Designing an antibody Fv against a TfoX C-terminal domain

The target is a TfoX C-terminal domain-containing protein from Pseudomonadota: MRNIGKVSRLWLREIEVYNLNDLKACGAIAAYHMIKSIHPNATLNLLWALEGAILDIDWREIPESRKHELSKQLIP

The starting heavy and light variable domains are: VH: EVQLVESGGGLVQPGGSLKLSCAASGFIFSNYAMHWVRQASGKGLEWVGRIRLEFQNYATAYAASMRGRLTISRDDSKNTAFLQMNSLKSDDTAMYYCVILGPTYLNQWGQGTLVTVSS VL: DIVMTQSPLSLSVTPGEPASISCRSSQSLEDSYGDLLLEWYLQKPGQSPQPLIYLASLRASGVPDRFSGSGSGTDFTLKIIRVEAEDAGTYYCMQRLSRVHTFGQGTRLEIK

In silico complex, binder last:
Amino acid sequence: MRNIGKVSRLWLREIEVYNLNDLKACGAIAAYHMIKSIHPNATLNLLWALEGAILDIDWREIPESRKHELSKQLIP
Amino acid sequence: EVQLVESGGGLVQPGGSLKLSCAASGFIFSNYAMHWVRQASGKGLEWVGRIRLEFQNYATAYAASMRGRLTISRDDSKNTAFLQMNSLKSDDTAMYYCVILGPTYLNQWGQGTLVTVSS
Amino acid sequence: DIVMTQSPLSLSVTPGEPASISCRSSQSLEDSYGDLLLEWYLQKPGQSPQPLIYLASLRASGVPDRFSGSGSGTDFTLKIIRVEAEDAGTYYCMQRLSRVHTFGQGTRLEIK
Repeated sequence: MRNIGKVSRLWLREIEVYNLNDLKACGAIAAYHMIKSIHPNATLNLLWALEGAILDIDWREIPESRKHELSKQLIP
Repeated sequence: EVQLVESGGGLVQPGGSLKLSCAASGFIFSNYAMHWVRQASGKGLEWVGRIRLEFQNYATAYAASMRGRLTISRDDSKNTAFLQMNSLKSDDTAMYYCVILGPTYLNQWGQGTLVTVSS
Repeated sequence: DIVMTQSPLSLSVTPGEPASISCRSSQSLEDSYGDLLLEWYLQKPGQSPQPLIYLASLRASGVPDRFSGSGSGTDFTLKIIRVEAEDAGTYYCMQRLSRVHTFGQGTRLEIK
């Protein structure tokens, strides 16, 4: 998965996300919330990395409008 | 504290059915796949099957030796997993464990519940 | 299903001496990232199994550093540098590569 390092892969395995198809089925927001509930030190950089992996782009290339939309979805 | 408590074991005749329960507490149950592992007296561990999460449509997998005779289910609102066993045979006699097989942080086994299949 | 074969099936070791347990799989346990999806568990007498090693070489929480795992492809090894009395029990390897997980048949470690 693009943007996903070794630490993030270990975290994703804990929530039953082993590959890109699993991540797409889970969604970036849900995966971030589940990981955050286990690892409170996870940051929004994880959310950008997960979204970029789903979109198949570098996380730094995610449009600011899309980051804004994702940030709105974090609020319960 | 994390706990897994199995129940529903007992004596059953060959060809019979039995439903085991696994009550979970101390963690977010809906975030973890639930596995069943069995061990006959004096023998090795045998993975039986597992059920995945809601986002995976609760997909199940079963060991070849058990396929067609088992159904694993879960109720996330009650923090409970289930193992329905049908057409039981004498070689199904074993201790049955419910297990979280988390790869890094949470790997937890229950105490087990004994199933005895005997005429 | 992936067949996991352990050797030896039984091992007797003097306290303070090393022990080595082998596990072989019927197919490679390497995933697309190069991770080796092999785990080791210890079942002490009268207890439920406990995790020792994941990803072939990483120690689970609370596991002493005298335990180490290694391997590649289909061949894996668990080593104990200096065996202690509390290490007695049965050791199992388990593969996590396939949807259907499988254990080895177990290796019983006795302390002389």

The site is largely helical, running from target K6 through the E16–Y18 loop to D22, A25 and C26, with M34 to H39 alongside. At the start, heavy CDR-H3 meets target E14, CDR-H2 covers E16 and its surroundings, and light CDR-L1 faces R9 and R13. Residues marked heavy or light are the antibody's, numbered sequentially along each chain, and the rest are the target's. All structures and outcomes here are computed, not measured.

The first round is light L58->D, at a CDR-L2 leucine with no consistent target contact. Predicted binding is about the same, so the starting design stays. The aspartate only grazes K6, probably too loosely for the opposite charges to matter.

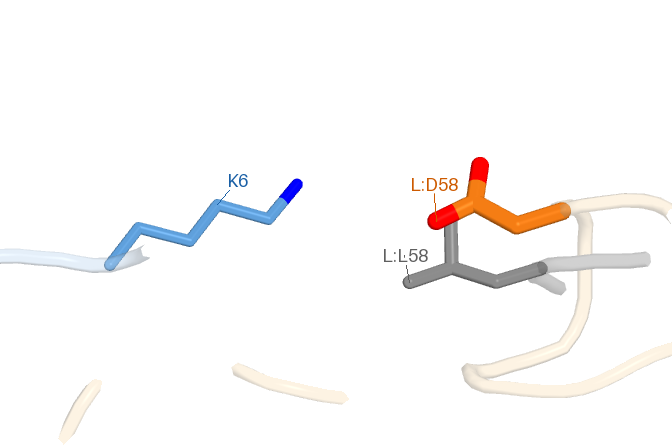
Light L58->D near target K6, with the old side chain gray, the new one orange and target residues blue. These views use one predicted model apiece and draw its polar contacts as dashes; the text counts only contacts that most of the models share.

Next is light L37->Y, where the leucine brushes R13. This is predicted to weaken binding and is dropped. The model cannot place the complex reliably, so crowding by the larger ring is only a guess.

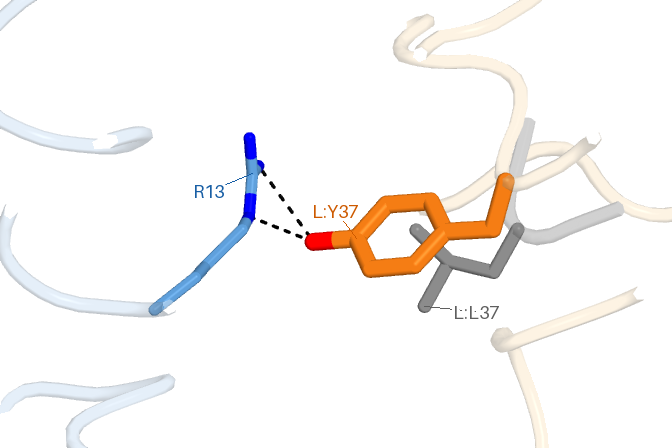
Light L37->Y beside target R13.

Heavy L106->Q replaces a CDR-H3 leucine in marginal contact with E14. The variant is predicted to bind more weakly and is set aside. Its binding geometry is uncertain, though a polar side chain may support the loop less well than leucine.

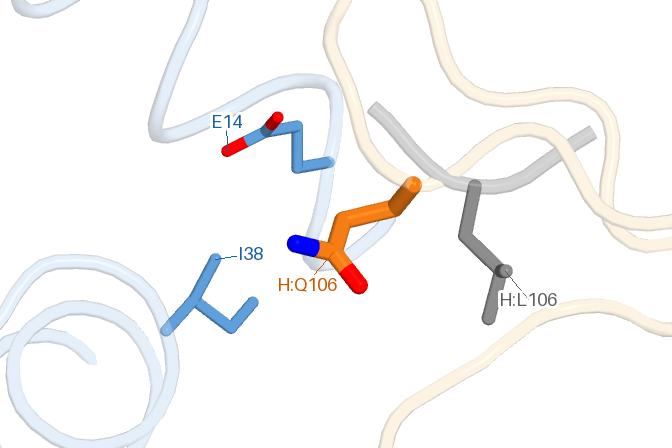
Heavy L106->Q with target E14 and I38.

Heavy P103->I changes a proline lying against R13 and E14. The change is predicted to strengthen binding, making this the best design so far. Isoleucine keeps the R13 contact and hydrogen-bonds to E14 through its backbone, while heavy Y32 and the heavy L106 backbone also gain hydrogen bonds to E14. Proline has no backbone NH, so replacing it likely supplies a donor and lets the loop settle around the carboxylate.

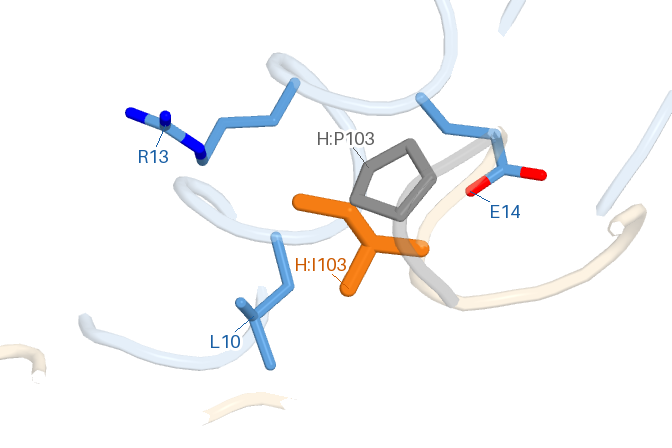
Heavy P103->I with target L10, R13 and E14.

On that design, heavy G102->L adds a side chain where glycine just reaches E14. Predicted binding is far weaker, and glycine stays. No dependable arrangement emerges, but the loop may need glycine's small size or flexibility.

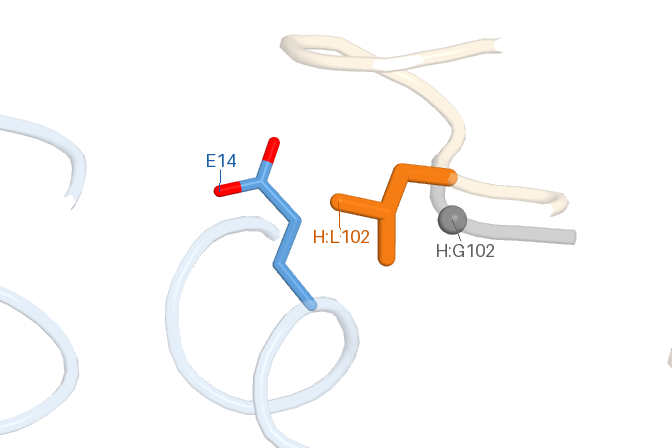
Heavy G102->L next to target E14.

Heavy Y105->W enlarges a residue that rests against E14 and I38 and bonds to E14 through its backbone. The tryptophan version is predicted to bind more weakly and is not kept. It retains that bond and the I38 contact and reaches H39, but no longer packs against E14. Heavy Y32 and heavy L106 lose their bonds to E14 too, suggesting that the bigger ring disturbs its neighbors.

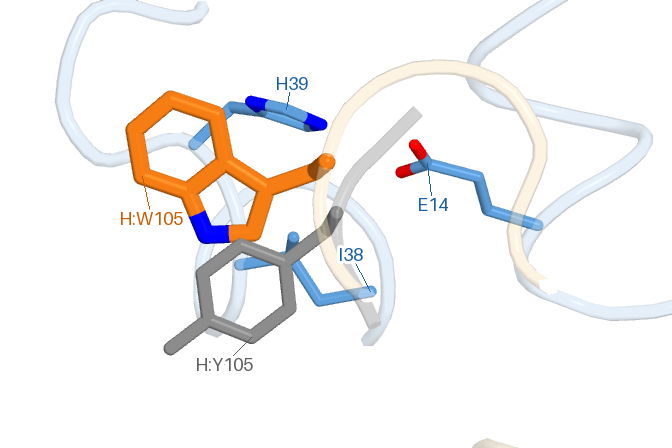
Heavy Y105->W with target E14, I38 and H39.

In CDR-H2, heavy F55->E swaps out a ring that covers V17, D22, A25 and C26. It is predicted to weaken binding, so phenylalanine remains. The new contacts cannot be modelled with confidence, but a carboxylate seems poorly suited to a mostly nonpolar patch bordered by acidic D22.

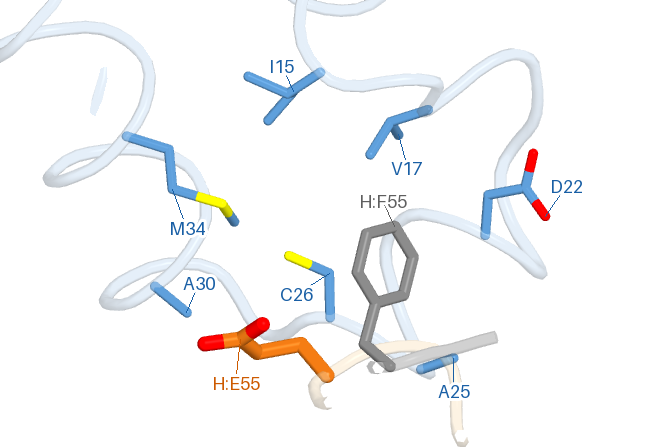
Heavy F55->E among target I15, V17, D22, A25, C26, A30 and M34.

Heavy L53->F alters a leucine that sits against E16. This design is predicted to bind far more weakly and is discarded. With no trustworthy structure, the cause is unclear, though there may be too little room for a ring.

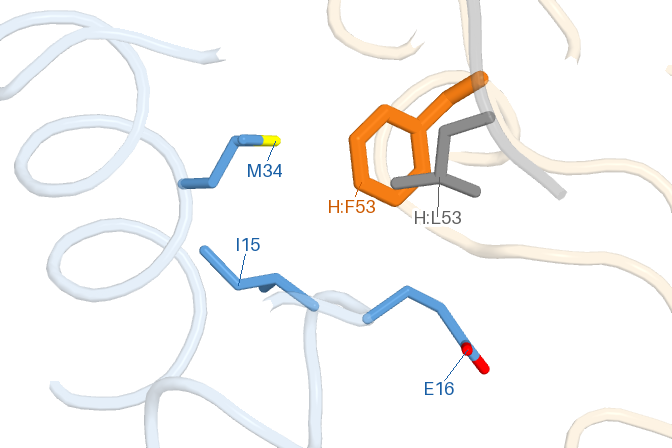
Heavy L53->F with target I15, E16 and M34.

Heavy Y32->L, in CDR-H1, replaces a tyrosine that both touches and hydrogen-bonds to E14. It is predicted to bind far more tightly and becomes the best design so far. Leucine still touches E14, without the bond. Heavy R52 now packs against E16, heavy L53 reaches I15 and heavy T104 bonds to H39, while heavy I103 leaves R13. The smaller side chain plausibly lets the surrounding loops seat better, outweighing the lost bond.

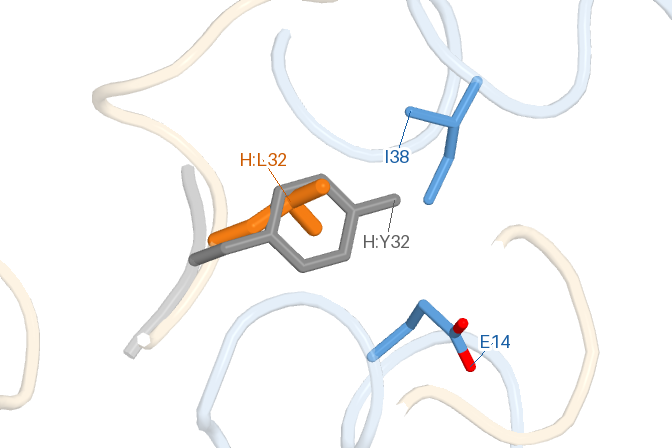
Heavy Y32->L with target E14 and I38.

Heavy G102->L is then tried on this updated design, where the glycine still only skims E14. Again it is predicted to weaken binding greatly and is dropped. Leucine presses against E14 and light Y54 meets L10, but heavy L32 loses E14, and the backbone bonds from heavy Y105 and L106 disappear. Bulk here appears to pry the loop off the glutamate, which could explain both attempts.

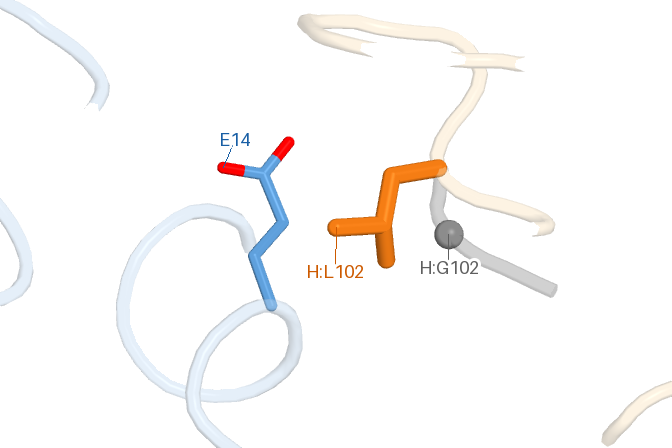
Heavy G102->L and target E14, in the design carrying heavy L32.

Heavy L106->P changes a residue whose backbone now bonds to E14. Much weaker binding is predicted, so leucine is retained. Proline makes no lasting target contact, and heavy L32 and Y105 stop packing against E14, although the light R96 backbone gains a bond to R13. Losing the NH probably hurts, but glutamine has one and also fared worse, so the leucine side chain likely matters too.

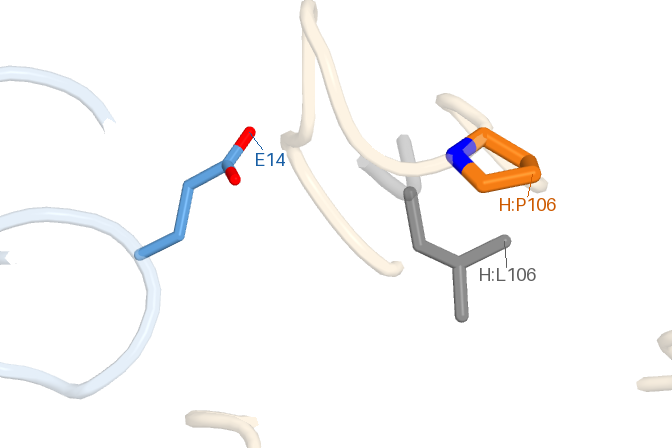
Heavy L106->P near target E14.

Light D31->I replaces an aspartate that began in a salt bridge with R13 but now only grazes it. The change is predicted to weaken binding sharply and is left out. Isoleucine grazes R13 as well, while heavy L32 and L106 lose E14 and heavy T104 loses W11. The local contacts do not explain this, though a negative charge may help near such a basic patch.

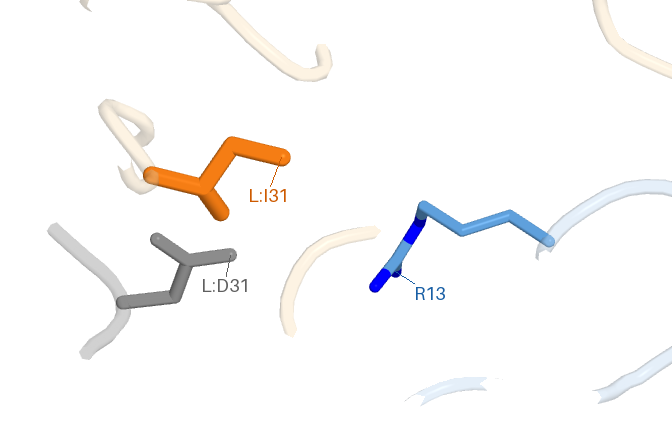
Light D31->I beside target R13.

Heavy Q56->N shortens a side chain that hydrogen-bonds to the E16 backbone. Tighter binding is predicted, and this becomes the best design so far. Asparagine keeps the bond, and heavy F55 adds contact with E16 and D22. In exchange, heavy N31 loses its bond to S37, heavy L32 leaves E14 and heavy L53 leaves I15. The shorter amide may draw this end of CDR-H2 closer.

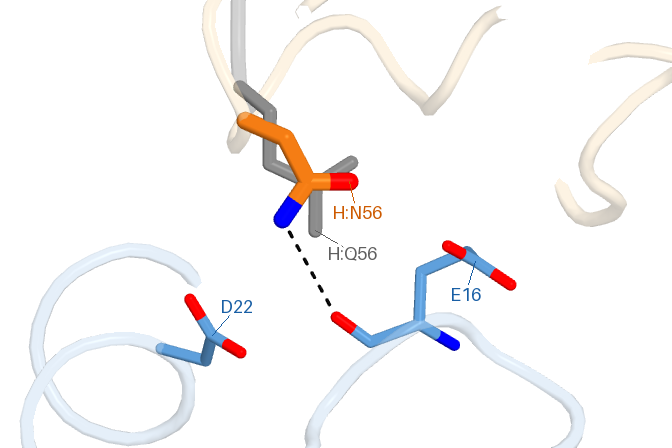
Heavy Q56->N with target E16 and D22.

Heavy F55->N removes the ring now spanning E16, V17, D22, A25 and C26. The result is predicted to bind far more weakly and is not carried forward. Asparagine touches only C26, and a new contact between heavy I103 and L10 does not make up for it. Since the neutral amide loses out as glutamate did, the position probably needs a broad nonpolar surface.

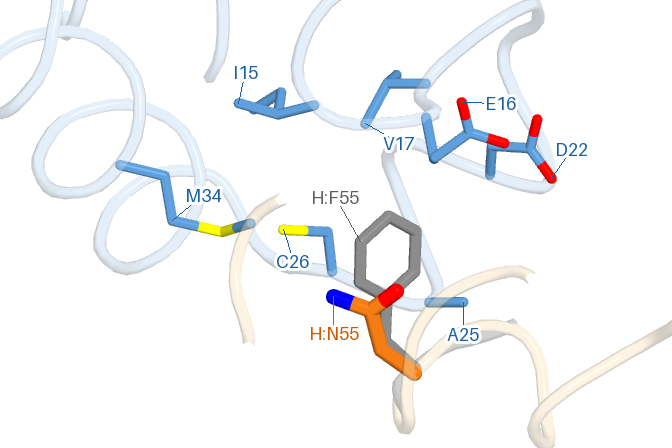
Heavy F55->N among target I15, E16, V17, D22, A25, C26 and M34.

Heavy R52->L replaces an arginine that forms salt bridges with E16 and D22, bonds to the E16 backbone and leans on E16 and Y18. This is predicted to weaken binding, so arginine stays. Leucine merely rests against E16, and contacts shift around CDR-H3, with heavy T104 losing L10 and W11. The likely cost is leaving the acidic pair without its positive partner.

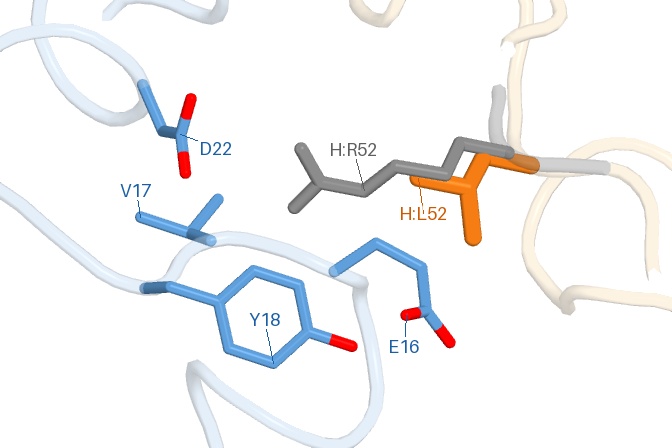
Heavy R52->L with target E16, V17, Y18 and D22.

The best design overall carries heavy P103->I, Y32->L and Q56->N, and is predicted to bind far more tightly than the start, with a confidently modelled interface: VH: EVQLVESGGGLVQPGGSLKLSCAASGFIFSNLAMHWVRQASGKGLEWVGRIRLEFNNYATAYAASMRGRLTISRDDSKNTAFLQMNSLKSDDTAMYYCVILGITYLNQWGQGTLVTVSS VL: DIVMTQSPLSLSVTPGEPASISCRSSQSLEDSYGDLLLEWYLQKPGQSPQPLIYLASLRASGVPDRFSGSGSGTDFTLKIIRVEAEDAGTYYCMQRLSRVHTFGQGTRLEIK

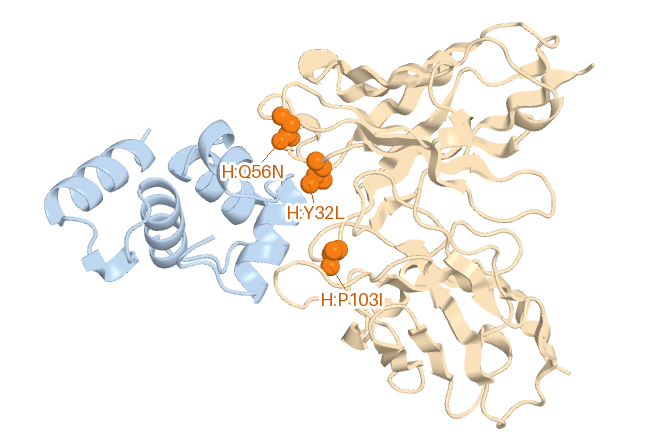
The final complex, with the target pale blue, the antibody pale orange and the side chains that differ from the start as orange spheres.

For this target, the predictions favor a CDR-H3 that wraps E14 in backbone hydrogen bonds from heavy I103 through L106, with heavy T104 adding side-chain bonds to E14 and H39. That goes with glycine at heavy 102, isoleucine over proline at 103, tyrosine over tryptophan at 105, leucine at 106, and leucine over tyrosine at nearby heavy 32.

Around E16, they favor a positive charge at heavy 52 to pair with E16 and D22, leucine at heavy 53, an aromatic ring at heavy 55 over V17, A25 and C26, and a short amide at heavy 56. On the light chain, they favor keeping D31 near R13. Light D35 pairs with K6 and R9, though it was never varied.

The changes to avoid, by these predictions, are added bulk at heavy 53, 102 or 105 or light 37, proline in the stretch that grips E14, polar replacements for heavy F55 or L106, and nonpolar replacements for heavy R52 or light D31.